# Redesigning a minibinder against a Bacillales aspartyl protease

The target was an aspartyl protease from Bacillales, or possibly one domain of it.

Target sequence: MQIEYAHNLLQTSMTICYKGRSLTIGNLVIDTGAAHSLLSSDIVSEIGIKFENGDKLVRSFGIGGEEYSFQKQVEQIQLGSLVINDIRMDFGIFHDDINHINGLIGLDILKGGNMIIDLQQMQMYPASSA

Starting binder sequence: NNIDPNDTDDQNKFFKLYALLQRYRELFEGSKAVMELADSPLDVEIMAEFMKEHPKEFRSALSKLKKDEKSLSKKQKELLSFFIEFIKSLQ

All structures and binding effects described here were predicted by computer, and none was measured.

## The binder's first helix and the target's Tyr68 and His95

The predicted outcome of K16R+Y18D for engagement of the target was a loss. In the starting design, the first baseline, binder Lys16 formed a salt bridge with target Asp42 and lay against target Ile93, while binder Tyr18 rested on target Tyr68. The candidate could not be placed reliably on the target. Arginine preserves the positive charge, so trading an aromatic ring for a short acid seems the harsher mutation, but neither was tested alone.

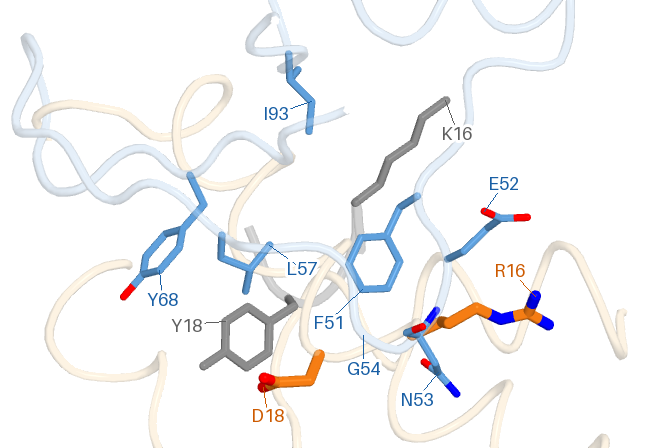
K16R+Y18D overlaid on the earlier pose near target Leu57, Tyr68 and Ile93, with old side chains gray, new ones orange and target residues blue. Each close-up shows one of several predicted models, with close polar atoms joined by dashes; only those that persist from model to model count as bonds in the text.

After A19I+R23V, the binder was expected to lose affinity relative to the baseline. Its Ala19 had grazed target Tyr68 and Ile93, and its Arg23 had paired with target Glu67 and leaned on target His95. No dependable binding mode emerged. Isoleucine may have crowded a tight space, and valine offers no polar group to Glu67.

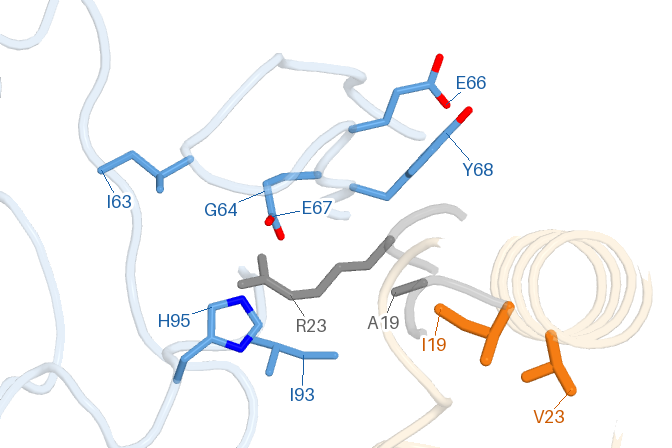
A19I+R23V overlaid on the earlier pose near target Glu67, Tyr68, Ile93 and His95.

The Q11E+R23F+D43K+K75M candidate, set against the baseline, was a weaker binder in the prediction. Binder Gln11 had hydrogen-bonded to the backbone of target Asn53, which binder Asp43 only brushed. Binder Arg23 and Lys75 had formed salt bridges with target Glu67 and Asp42, respectively. The new complex was too uncertain to read, though removing both positive charges and placing an acid near target Glu52 plausibly made a poor match for this acidic surface.

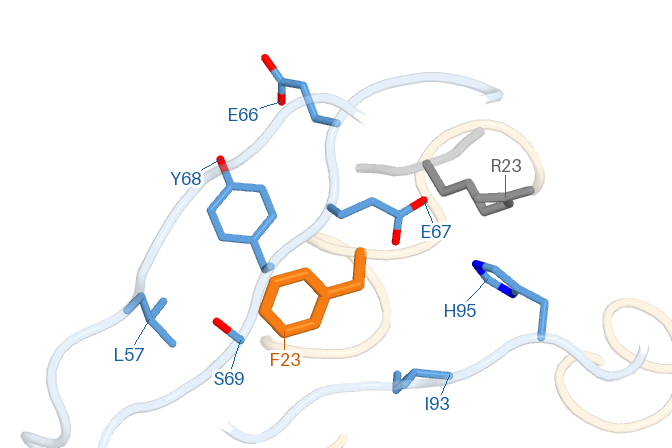
R23F overlaid on the earlier pose near target Glu66, Glu67 and His95.

N12L+F15Q+L42I+S73D was likely a setback for predicted binding. Binder Phe15 had nestled among target Phe51, Leu57, Tyr68, Ser69, Phe70 and Ile93, and binder Asn12 had hydrogen-bonded to the Phe51 backbone. Binder Leu42 had covered target Phe51 and Leu57, and binder Ser73 had touched target Asp96. No convincing pose remained. Polar glutamine in a largely hydrophobic patch is a natural suspect, although leucine also cannot supply asparagine's side-chain hydrogen bond.

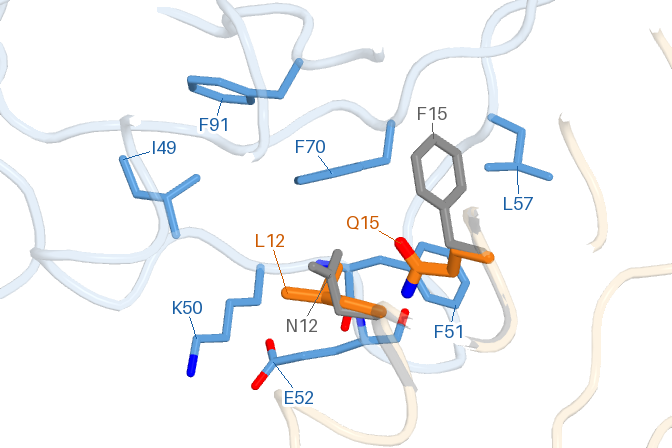
N12L and F15Q overlaid on the earlier pose near target Lys50, Phe51, Leu57 and Phe70.

In the presence of A19S+R23H, modelled binding appeared enhanced. Where alanine had made only glancing contact, binder Ser19 hydrogen-bonded to target His95, including through a backbone contact. Binder His23 replaced arginine's salt bridge to target Glu67 with a hydrogen bond and stayed against His95, which binder Leu20 now touched too. Compact polar side chains therefore seemed to suit this spot better than the hydrophobic ones tried earlier. Both mutations entered the baseline, with the credit undivided.

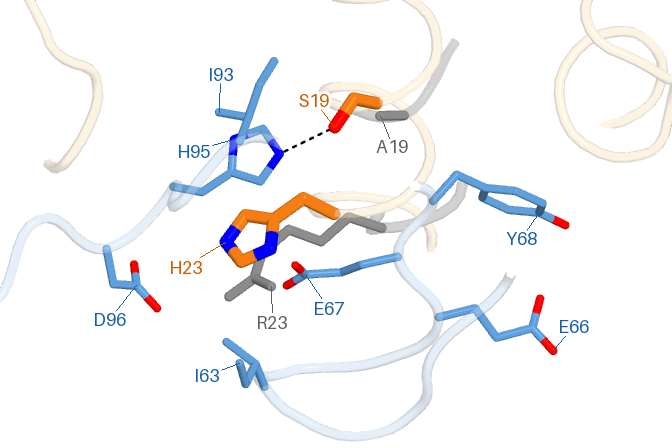
A19S+R23H beside target Glu67, Ile93 and His95.

## The target's Lys50 edge and Phe51 patch

D9Q brought essentially no change in predicted engagement of the target. Binder Asp9 had formed a salt bridge with target Lys50, and Gln9 reached the same lysine with a hydrogen bond. A neutral partner apparently served about as well as a charged one, and the baseline kept Asp9.

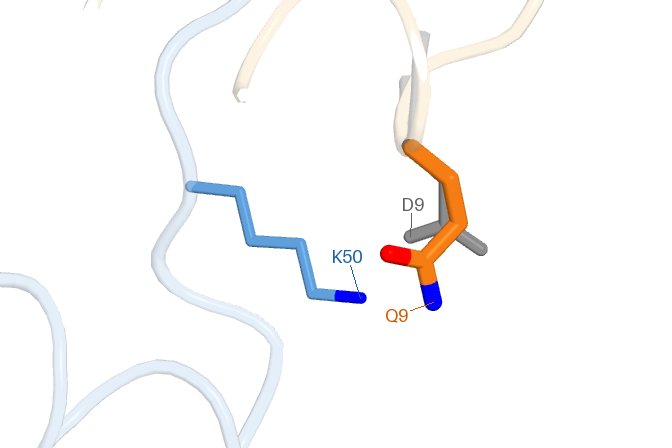
D9Q beside target Lys50.

After Q11Y+Y18F+L20M+L42Q, computed affinity fell far below the baseline. Binder Gln11 had bonded to the backbone of target Asn53, while binder Tyr18 met target Tyr68, binder Leu20 met target His95, and binder Leu42 met target Phe51 and Leu57. The candidate had no trustworthy placement. Losing the amide at position 11 or adding one over the hydrophobic patch could each have contributed.

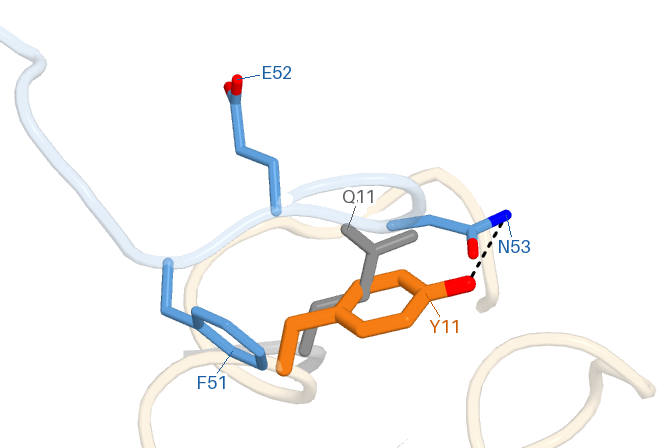
Q11Y near target Phe51, Glu52 and Asn53.

The P55A candidate was predicted to be a stronger binder than the baseline. Position 55 lies in the binder's fourth helix, and neither proline nor alanine made lasting contact with the target, so contacts did not explain the gain. Alanine generally suits helices and may have steadied the fold. The mutation was carried forward.

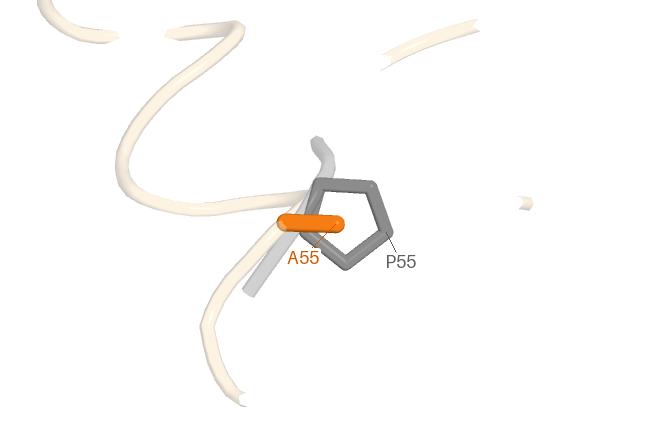
P55A, with no target residue near enough to be drawn.

Q11M+L42R was likely a major setback for modelled binding. Binder Gln11 had again been bonded to the backbone of target Asn53, and binder Leu42 had lain on target Phe51 and Leu57. The pose became unreliable. Methionine lacks glutamine's amide, and arginine brings a charge to a greasy surface, so either could have been responsible.

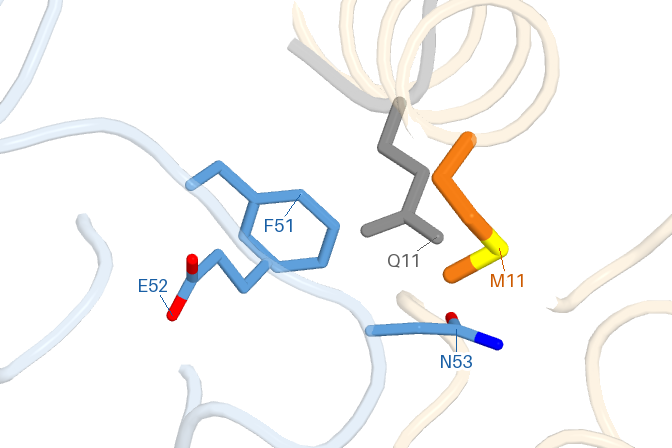
Q11M overlaid on the earlier pose near target Phe51, Glu52 and Asn53.

With D9S, predicted binding appeared largely unaffected. The short binder Ser9 gave up the salt bridge to target Lys50 and found no steady replacement, and the backbone hydrogen bond between binder Ser19 and target His95 also disappeared. Together with D9Q, this suggested that the Lys50 salt bridge contributed little. Asp9 stayed in the baseline.

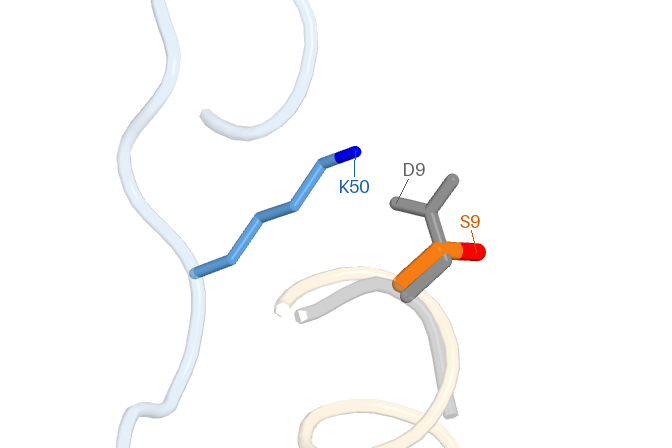
D9S near target Lys50.

The computed outcome of F15M+L42F was a large loss of engagement. Binder Phe15 and Leu42 had shared target Phe51 and Leu57, with Phe15 also reaching target Ser69, Phe70 and Ile93. No credible arrangement was found for the candidate. Both replacements were hydrophobic, which suggests that shape mattered too: flexible methionine may not fill a ring's place, and a ring at position 42 may be too bulky.

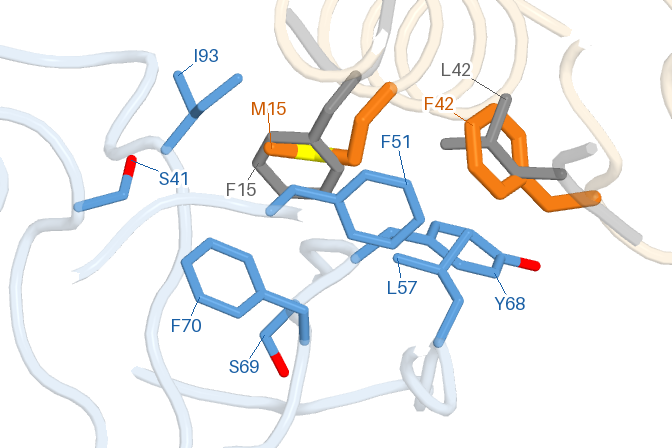
F15M+L42F near target Phe51, Leu57, Tyr68, Phe70 and Ile93.

## Around the target's Asn53, Leu57 and His95

After E45F, the binder showed a predicted gain in affinity over the baseline. Glu45, in its third helix, had scarcely reached target Asn53, whereas Phe45 settled against it. A flat ring can cover an amide side chain, and removing an acid may also have helped near the target's acidic residues. Phe45 joined the baseline.

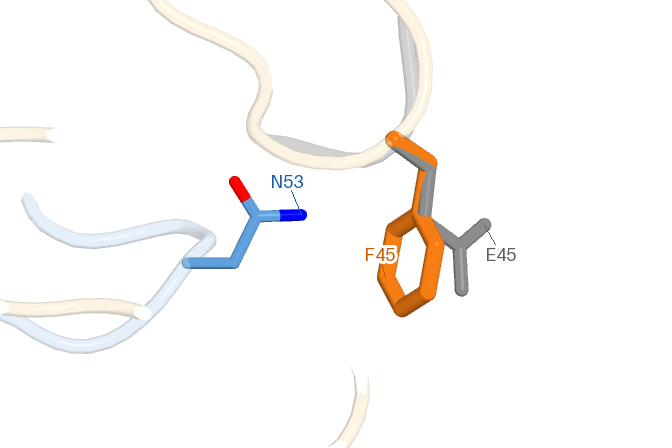
E45F beside target Asn53.

The Y18R candidate, set against the baseline, was a far weaker binder in the model. Binder Tyr18 had by then only skimmed target Leu57, and the arginine version gave no reliable pose, so the old contact hardly explained so large a drop. The ring may have supported the binder's own packing, or a charge may have been unwelcome beside target Leu57 and Tyr68. Either reading also fits the earlier loss involving Y18D.

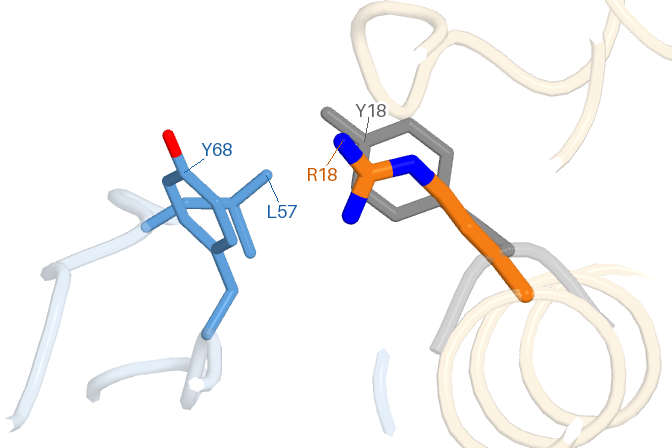
Y18R near target Leu57 and Tyr68.

D9Q+K16L+L42N+D43E was likely a severe setback for predicted affinity, and left the binding mode unresolved. D9Q had been neutral alone, which pointed toward the other mutations. Leucine could not keep binder Lys16's salt bridge to target Asp42, and asparagine put a polar group where binder Leu42 had met target Phe51 and Leu57. Binder Asp43 had only brushed target Asn53, and its share of the loss was unknown.

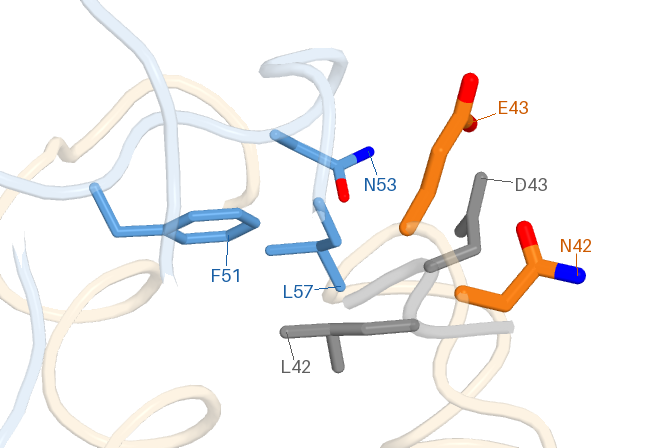
L42N and D43E overlaid on the earlier pose near target Phe51, Asn53 and Leu57.

In the presence of L20G, computed binding appeared greatly diminished. Binder Leu20 had rested on target His95, and the glycine candidate had no well-defined pose. Glycine removes the side chain and loosens helices, so the damage may have come less from that contact than from unsettling the first helix, which carried most of the interface.

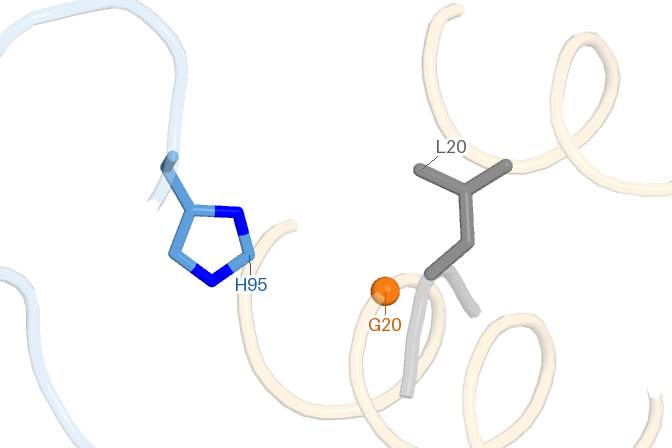
L20G near target His95.

## The interface rim and the binder's loops

The predicted outcome of T8V+Q22N+E49D+I87V was an improvement. Binder Thr8 had only grazed target Phe51 and Glu52, whereas Val8 sat against Glu52, perhaps on the nonpolar part of its side chain. Binder Asn22 kept glutamine's contact with target Tyr68, and binder positions 49 and 87 had no steady contact before or after. Val8 made the visible difference but was never isolated, and all four mutations were retained.

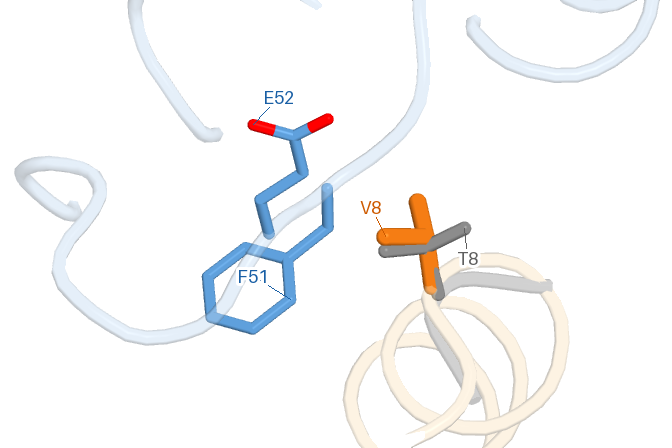
T8V beside target Phe51 and Glu52.

After I3V, predicted affinity was about level with the baseline. Position 3 lies in the binder's opening loop, where neither residue engaged the target consistently, so trimming a methyl group understandably mattered little. Ile3 was kept.

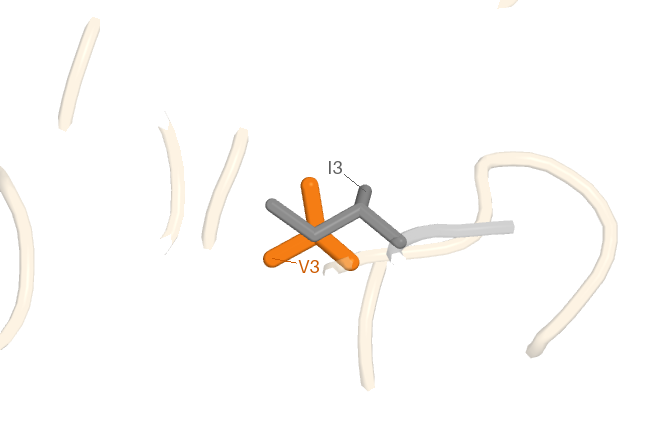
I3V, with no target residue within drawing range.

The D43T candidate was computed to bind far more weakly than the baseline. Binder Asp43 had just brushed target Asn53, and Thr43 made no lasting contact, but the surroundings shifted. Binder Leu42 left target Phe51, binder Val44 lost its backbone hydrogen bond to target Asn53, and binder Asn22 left target Tyr68. Binder Ser19, Pro41 and Val44 gained contacts with target Ile93, Tyr68 and Phe51, respectively, evidently without compensating. Aspartate often caps the start of a helix and may have held this loop in shape just before the third helix.

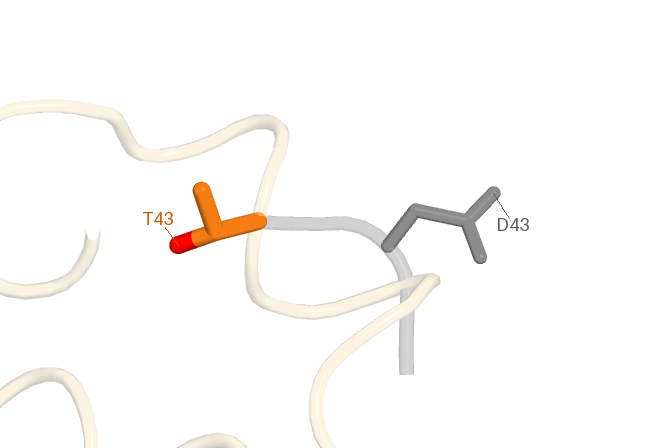
D43T, with the earlier binder overlaid on the new pose and no target residue near enough to be drawn.

L42P+D68E was likely an improvement in modelled binding. Binder Leu42 had covered target Phe51 and Leu57, whereas Pro42 lay on Leu57 and Tyr68. Binder position 68, in the fourth helix, had no steady contact either way. Binder Tyr18 gained packing on target Glu67 and a hydrogen bond to the target Tyr68 backbone, and binder Ser19 bonded to Glu67. Meanwhile binder Phe15, Leu20 and Asn22 released target Leu57, His95 and Tyr68, respectively. Compact, nonpolar proline may have stiffened the loop and reseated the interface, though its effect was not separated from that of D68E. Both were kept.

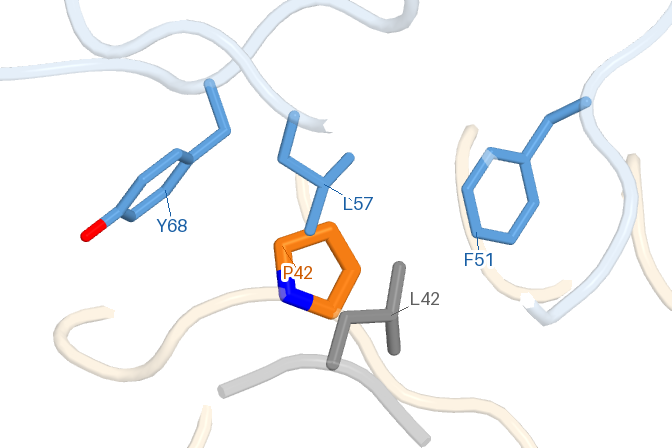
L42P near target Phe51, Leu57 and Tyr68.

## The interface as a whole

The best design combined T8V+A19S+Q22N+R23H+L42P+E45F+E49D+P55A+D68E+I87V. It was predicted to bind far better than the starting design, and its modelled interface was well defined.

Final binder sequence: NNIDPNDVDDQNKFFKLYSLLNHYRELFEGSKAVMELADSPPDVFIMADFMKEHAKEFRSALSKLKKEEKSLSKKQKELLSFFIEFVKSLQ

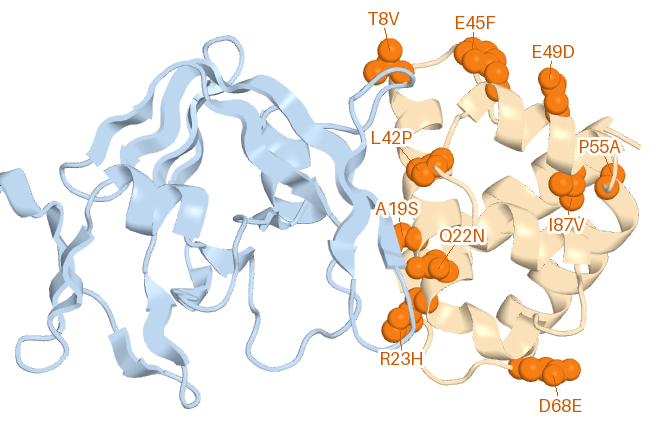
The final complex, with the target pale blue, the binder pale orange and side chains that differ from the start as orange spheres.

The predictions favored an aromatic center on the binder's first helix: Phe15 among target Phe51, Tyr68, Phe70 and Ile93, with Tyr18 alongside Tyr68. Polar residues surrounded it. Binder Gln11 and Asn12 bonded to the target backbone at Asn53 and Phe51, binder Lys16 paired with target Asp42, and compact binder Ser19 and His23 suited the area around target Glu67 and His95. Most of these roles were inferred from contacts and combined mutations.

Beyond that helix, the predictions favored compact, nonpolar Pro42 over target Leu57 and Tyr68, aspartate at binder position 43, a ring at 45 against target Asn53, and alanine at 55. At the rim, binder Val8 fitted against target Glu52, while position 9 tolerated losing its charge. The clearest things to avoid were arginine at binder position 18, glycine at 20 and threonine at 43. Candidates that replaced Phe15 or Gln11, put hydrophobic residues at 23, or brought polar or bulky ones to 42 also fared worse in the predictions, although always alongside other mutations.